Researcher: The target is an Fe-S metabolism associated domain-containing protein from Actinomycetes: MTVLPHDPSSDTPHLPEALLELVQDLADLSPTERMDLLTELADELPPPPPQLAGDPGFERVEECQSPVNVLAQVRDETVSMHVEAPPSATATRALAAILREGVDGEPVAAVLALPADLPLRLGLEGTVSPLRLGGMAGMLARVQRQVRTATR

The starting minibinder is: MMTLEEILEFAQERLERKEKEYARFKEKVKEQGLDHKQYNSMFEGYEDQIFQLEMLIAEVKKALQ

Modelled complex:
């Protein structure tokens, strides 16, 4: 994954290359194809590693109607992101997987720079409900807070 | 290692960018007729990001006195 170069004229936030590619892919897809891609992303969301089972740092995302928990950890200025979500929560799992593409393995500075309205920049408004996009925003906010706390 | 002056400059630049991002997001919500309540988490996200930068700036300025 390659982070795009800083744009010196930019009021535009920097997004990881993987997210920019995803946005482009989604824009070229039909509504049915978008749902298929989201289903695939949801299926590919990994569970947390076993050693993190029950970790007290997992935080419930209250904005999600499904029981979703997130944990962000920092090692060597690099963020890891883990998500607990029920297998049946397809849309929420897809959005969590997308968020992980922009967070997991990325530098602290890049994660903290992500725009708070990231879910509205993905072109998913016709495919995913405002409620679920709000849940994704809740995930991001908690990840960013956990990252800030871990770097104090 | 950044000096306090460098941290201040970085934080002030980041704050300015975040304020512009938030202003554009508010305009997007208004222009597209989006339901403010359904996107509340994004408003709260920006408010927190800006607050954290304002607190960093205040802390650094105090240390520079």
């Amino acid at each position: 994954m390659t982070v795009l170069p800083h744009d010196p004229s930019s009021d535009t936030p920097h997004l990881p290359e993987a997210l920019l590619e995803l946005v482009q892919d989604l824009a070229d897809l039909s509504p049915t194809e978008r749902m298929d891609l989201l289903t695939e992303l949801a299926d590919e969301l990994p569970p947390p590693p076993p050693q993190l089972a029950g970790d007290p740092g997992f935080e419930r995302v209250e904005e999600c109607q499904s029981p979703v928990n997130v944990l962000a950890q920092v090692r060597d200025e690099t963020v890891s992101m883990h998500v607990e979500a029920p297998p049946s929560a397809t849309a929420t799992r897809a959005l969590a997987a997308i968020l992980r593409e922009g967070v997991d393995g990325e530098p602290v500075a890049a994660v903290l720079a992500l725009p708070a309205d990231l879910p509205l920049r993905l072109g998913l408004e016709g495919t995913v409900s405002p409620l679920r996009l709000g849940g994704m925003a809740g995930m991001l906010a908690r990840v960013q807070r956990q990252v800030r706390t871990a770097t104090r | 290692m950044m000096t306090l002056e460098e941290i201040l400059e970085f934080a002030q630049e980041r704050l300015e960018r975040k304020e512009k991002e938030y202003a554009r997001f508010k305009e997007k919500v208004k222009e597209q007729g989006l339901d403010h309540k359904q996107y509340n988490s994004m408003f709260e996200g920006y408010e927190d990001q800006i607050f954290q930068l304002e607190m960093l700036i205040a802390e650094v300025k105090k240390a520079l006195q």

Modeller: All structures and binding effects here are computed rather than measured.

Researcher: The first trial is S41A, in binder helix 2. Ser41 hydrogen-bonds to target Glu63 and rests against target Ala137. Is this version a better binder than the starting parent?

Modeller: No, it is predicted to be poorer, and has no reliable bound arrangement. Alanine lacks the hydroxyl, so the lost hydrogen bond is a likely cause.

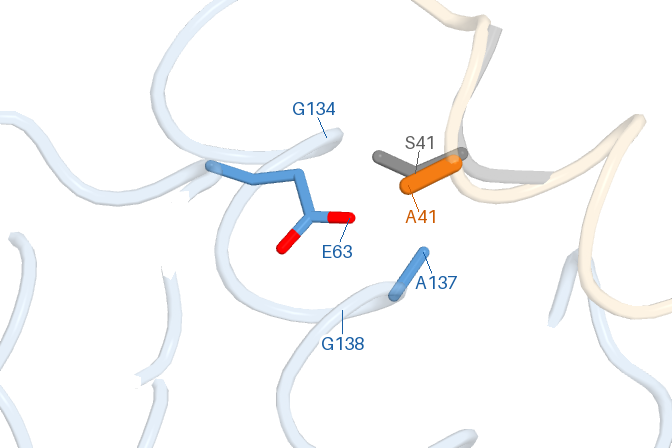
S41A, with the old side chain gray, the new one orange, and target residues including Glu63 and Ala137 blue. These views use one predicted model apiece and draw its polar contacts as dashes; the discussion ignores those that don't recur across predictions.

Researcher: Q52A shortens a helix 2 glutamine lying against target Arg148. Is this variant worse at binding?

Modeller: No, it is modelled as better and becomes the parent. Ala52 still meets Arg148, although binder Asp48 loses its salt bridge to that arginine. A small side chain may fit more easily here.

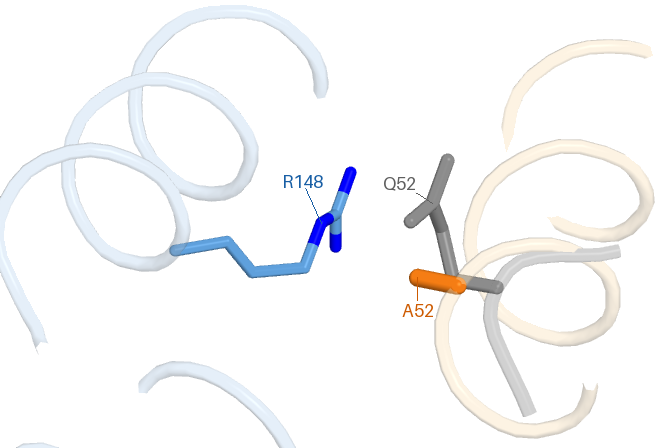
Q52A beside target Arg148.

Researcher: In this parent, binder Ser41 touches target Gly134 and hydrogen-bonds to its backbone. How does S41H affect affinity?

Modeller: Predicted affinity falls sharply, and the binder cannot be placed with confidence. An imidazole ring is probably too bulky so close to the target's backbone.

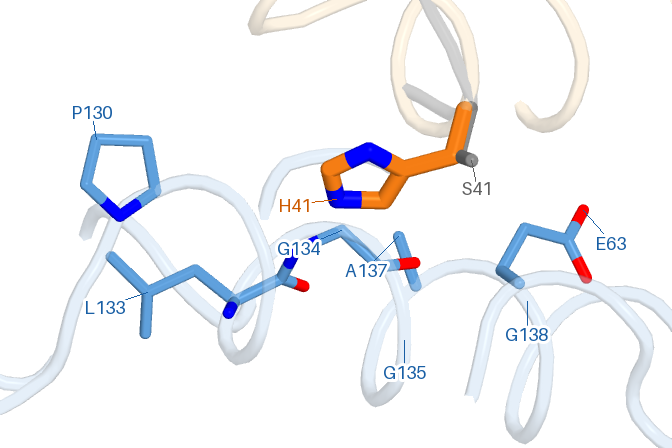
S41H overlaid on the parent's pose, near target Glu63, Gly134 and Ala137.

Researcher: E21A and F25E come together in helix 1. Glu21 contacts target Pro13, and Phe25 lies against target Asp117 and Leu120. Is this a better binder?

Modeller: No, it is predicted to be far poorer, with no dependable placement. A carboxylate replacing the ring could repel Asp117 and give up packing against Leu120, but the two mutations' effects cannot be separated.

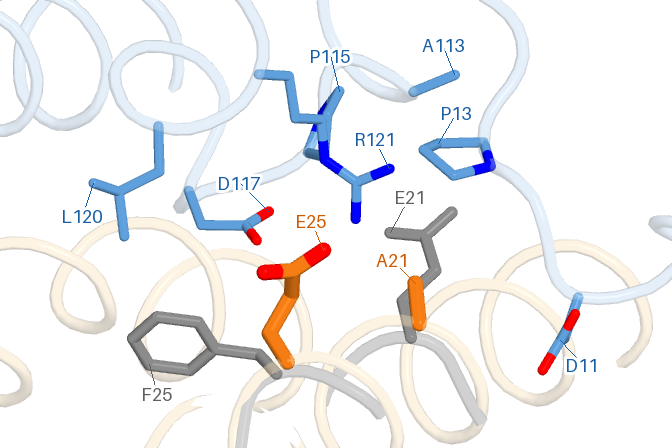
E21A and F25E overlaid on the parent's pose, near target Pro13, Asp117 and Leu120.

Researcher: E59R reverses the charge of a helix 2 residue with no stable target contact. Is binding worse?

Modeller: Yes, much worse in the prediction, and the binding geometry is uncertain. The parent's contacts do not explain this.

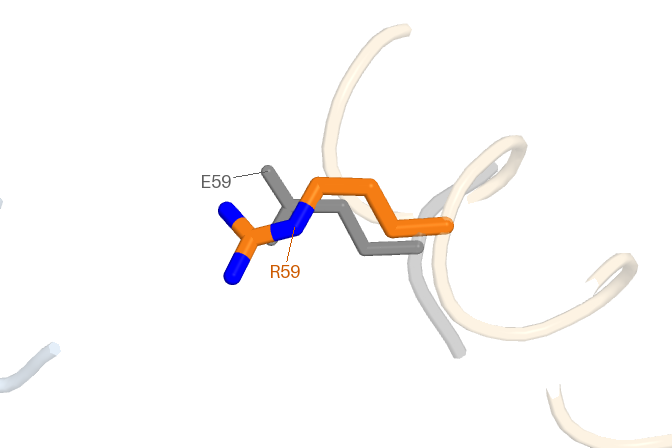
E59R, with no target residue near enough to draw.

Researcher: F25M replaces the binder ring resting on target Asp117 and Leu120. What happens to affinity?

Modeller: Computed affinity drops steeply, and no convincing complex emerges. Methionine is hydrophobic but flexible, which suggests that this spot needs the broad, rigid face of a ring.

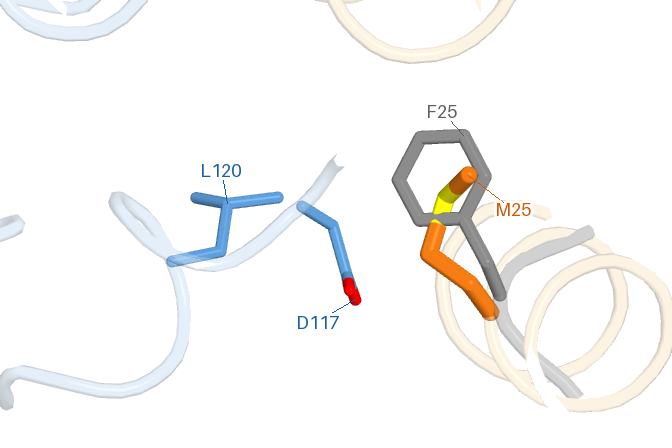
F25M overlaid on the parent's pose, beside target Asp117 and Leu120.

Researcher: Next are K28S and Y46M. Lys28, in helix 1, forms a salt bridge with target Asp117 and sits near the like-charged target Arg121. Tyr46, in helix 2, covers target Pro115, Ala116 and Asp117, hydrogen-bonding to the last. Does this version bind better?

Modeller: No, it is expected to bind far more poorly, and its position is unresolved. Removing two polar partners of Asp117 is a plausible cause, though either mutation could dominate.

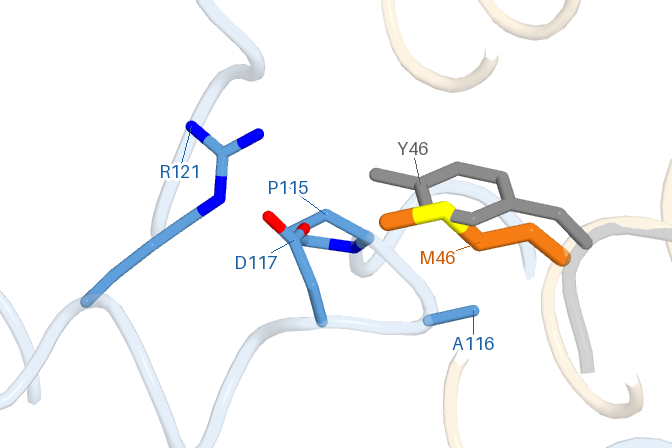
Y46M overlaid on the parent's pose, near target Pro115, Ala116 and Asp117.

Researcher: F10W enlarges a helix 1 ring that makes no lasting contact with the target. Is this variant worse?

Modeller: No, it is predicted to bind better and is carried forward. Trp10 makes no lasting contact either. Elsewhere, binder Arg24 gains packing and a salt bridge with target Asp11, and binder Lys28 hydrogen-bonds to the backbone of target Leu120, while binder Ser41 loses its packing against target Gly134. The larger ring may act indirectly, by adjusting how the helices sit.

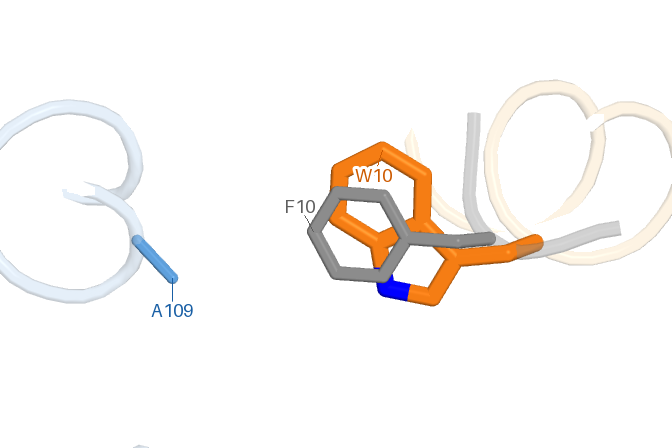
F10W with target Ala109.

Researcher: K18R is paired with A52V. Lys18, in helix 1, touches target Ala113 and hydrogen-bonds to the backbones of target Ala113 and Leu114. Binder Ala52 meets target Arg148. How does affinity respond?

Modeller: Predicted affinity decreases. Arg18 keeps only the Ala113 hydrogen bond, Val52 still meets Arg148, and binder Tyr46 loses contact with target Pro115. Arginine's flat guanidinium may suit those backbone carbonyls less well, or branched valine may strain the helix.

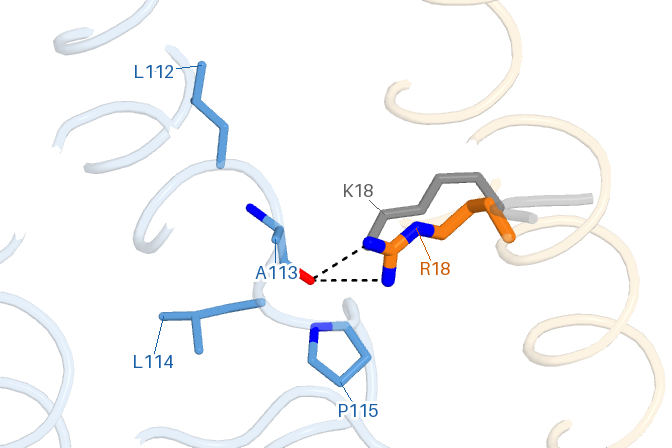
K18R near target Ala113, Leu114 and Pro115.

Researcher: K18A removes that same backbone-binding lysine, while Y46H replaces the binder tyrosine over target Pro115, Ala116 and Asp117. Is this a better binder?

Modeller: No, it is modelled as far poorer. Ala18 has no stable contact, and His46 keeps Ala116 and the Asp117 hydrogen bond but loses Pro115. Binder Met42 loses target Ala116, and binder Arg24 stops packing against target Asp11 and approaches the like-charged target Arg121. Binder Arg14 gains contact with target Ala113. The lost backbone bonds and reduced packing may both contribute.

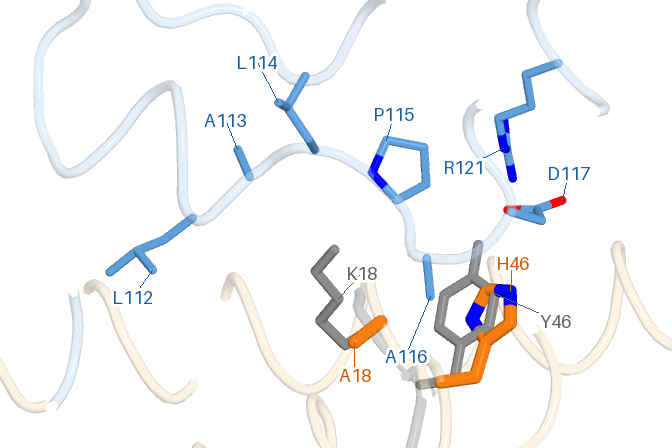
Y46H and K18A along target Leu112 to Asp117.

Researcher: R17Q comes with D48P. Arg17, in helix 1, only grazes target Ser10, and Asp48, in helix 2, just reaches target Arg148. Is binding worse?

Modeller: Yes, predicted binding is much worse, with no trustworthy pose. Proline lacks the backbone hydrogen a helix needs and may distort helix 2, although this trial does not isolate it.

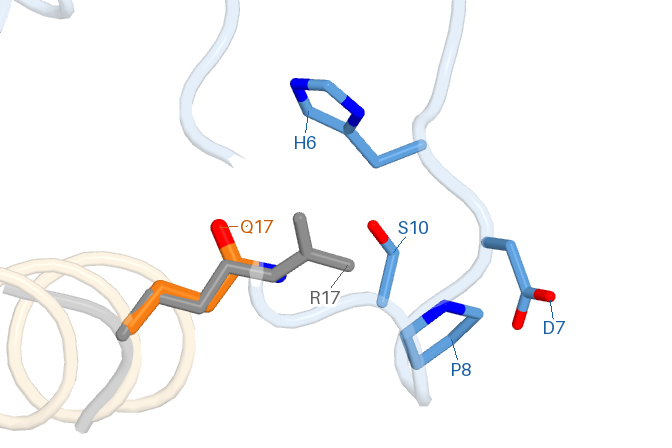
R17Q overlaid on the parent's pose, near target His6, Pro8 and Ser10.

Researcher: R14M and R17I replace two helix 1 arginines. Arg14 brushes target Ala109 and Ala113, and Arg17 brushes target Ser10. What is the effect on affinity?

Modeller: Computed affinity increases, and both mutations join the parent. Met14 settles against Ala113, while Ile17 has no consistent contact. Binder Ser41 trades target Glu63 and Ala137 for a hydrogen bond to the backbone of target Gly134. Nonpolar side chains may suit this edge better than loosely engaged charges, but neither mutation can take sole credit.

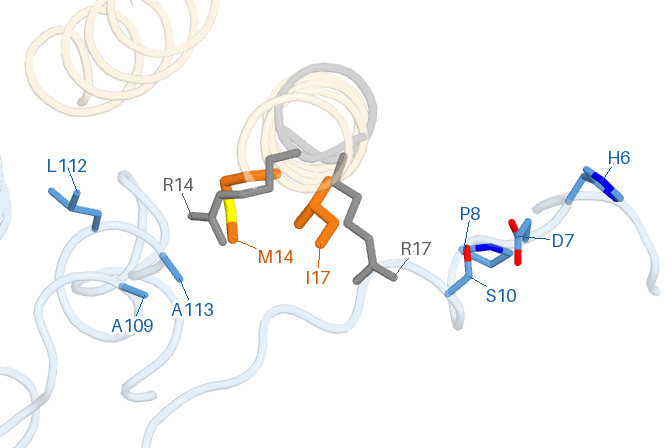
R17I and R14M near target Pro8, Ser10, Ala109 and Ala113.

Researcher: E59R returns on this new parent, where binder Glu59 still has no regular target partner. Does this version bind better?

Modeller: No, it is predicted to be poorer. Arg59 finds no partner either, so direct contacts offer no explanation. Longer-range electrostatics could account for both results at this position.

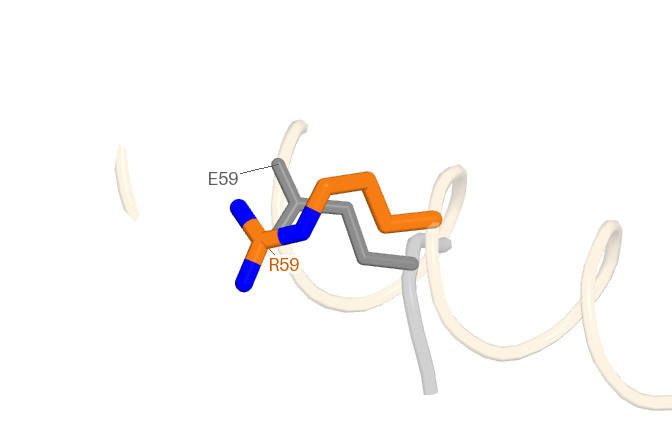
E59R, with no target residue within drawing distance.

Researcher: M55D and V60T put polar side chains at two helix 2 positions without sustained target contact. Is this variant worse?

Modeller: No, it is expected to bind better, and both mutations are kept. Asp55 lightly touches target Arg152, while Thr60 has no stable contact. Negative charge near that arginine may help, but the contact is marginal and the mutations are not tested separately.

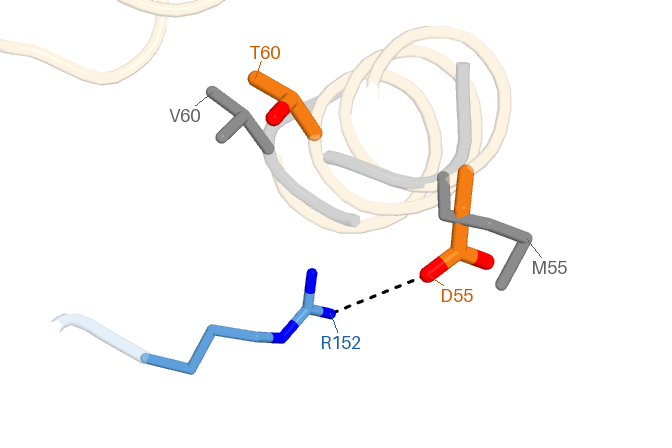
M55D and V60T with target Arg152.

Researcher: Y39P and S41D both fall in helix 2. Tyr39 rests on target Leu120 and Pro130, and Ser41 touches target Gly134 and bonds to its backbone. How does affinity change?

Modeller: Modelled affinity decreases greatly, leaving no credible bound structure. Proline removes the aromatic packing and may disturb the helix, while aspartate could be repelled by target Glu63. Either might be enough.

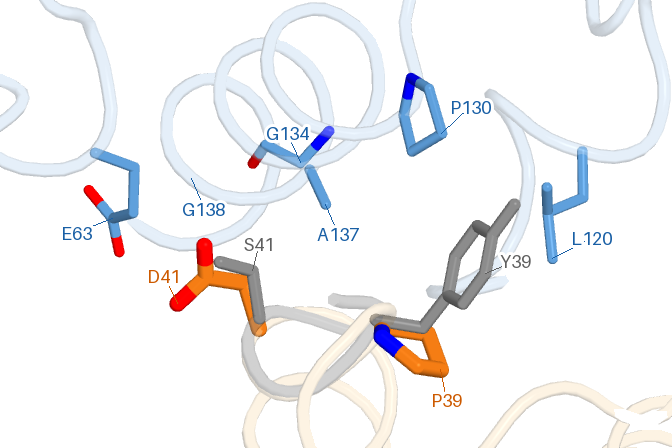
S41D and Y39P near target Glu63, Leu120, Pro130 and Gly134.

Researcher: Q38I and M42E are on the same helix. Gln38 contacts target Pro130, and Met42 nestles among target Ala116, Asp117, Pro119, Leu120, Leu133 and Ala137. Is this a better binder?

Modeller: No, it is predicted to be far poorer, with no clear way of docking. Burying a charge in a mostly hydrophobic pocket beside Asp117 is probably costly, though Ile38's share is unknown.

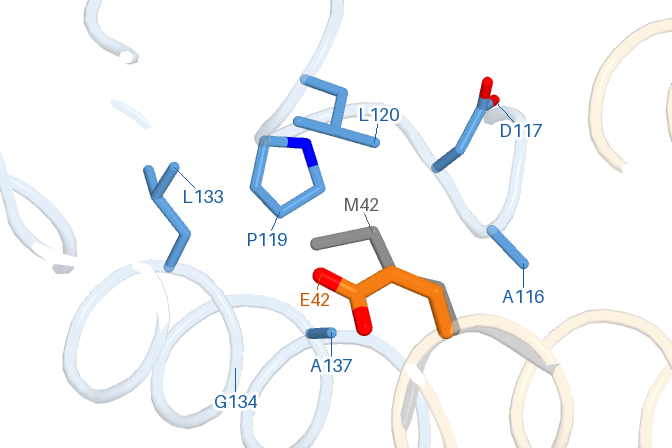
M42E overlaid on the parent's pose, among target Asp117, Pro119, Leu120 and Leu133.

Researcher: In the current parent, binder Ile17 lies against target His6 and Pro8. Is the I17L variant worse at binding?

Modeller: No, it is predicted to be about equivalent, so the parent stays. Leu17 does not hold those contacts, which suggests that they contribute little.

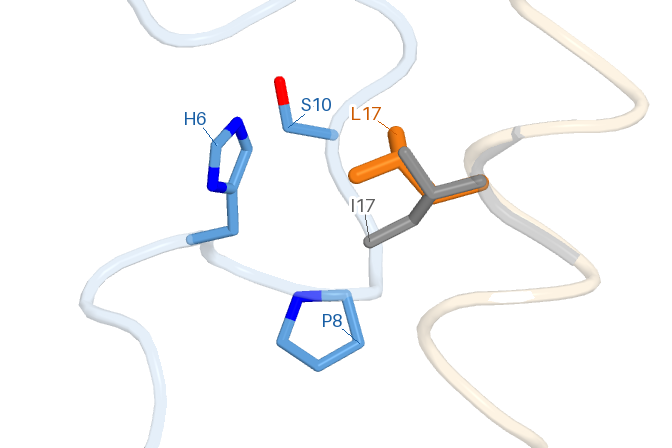
I17L near target His6, Pro8 and Ser10.

Researcher: Which design is best overall?

Modeller: The one carrying F10W, R14M, R17I, Q52A, M55D and V60T: MMTLEEILEWAQEMLEIKEKEYARFKEKVKEQGLDHKQYNSMFEGYEDQIFALEDLIAETKKALQ

It is predicted to bind far better than the starting design, and its interface is modelled with confidence.

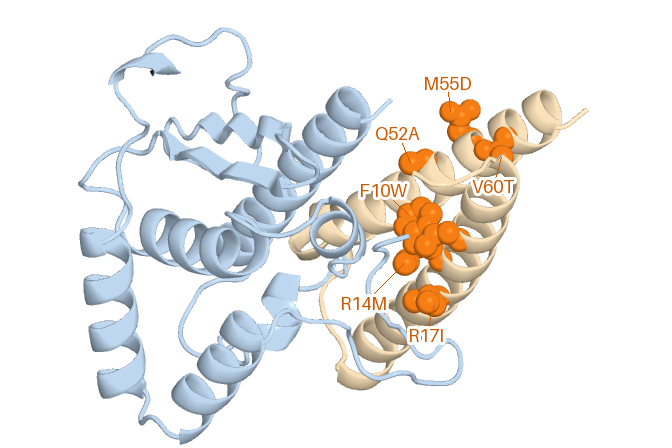
The final complex, with the target pale blue, the binder pale orange and the side chains that differ from the start as orange spheres.

Researcher: What does this target want from a binder?

Modeller: The predictions favor a nonpolar centre, with binder Met42 in the pocket around target Leu120 and Leu133, flanked by aromatic rings at binder positions 25, 39 and 46. Polar groups surround it. Binder Lys18 bonds to the backbone of target Ala113 and Leu114, binder Gln49 to target Leu114 and Gln144, and the small binder Ser41 to target Gly134. Binder Lys28 and Tyr46 both engage target Asp117.

At the binder's edges, they favor tryptophan at 10, the nonpolar pair at 14 and 17, alanine at 52, and Asp55 together with Thr60. They also favor keeping Glu59, which forms a salt bridge with target Arg152 in the final design.

They disfavor methionine at 25, alanine or histidine at 41, and arginine at 59. Less certainly, because the evidence comes from paired mutations, they disfavor replacing Lys18 or Tyr46, placing acids at 25, 41 or 42, and putting proline in helix 2.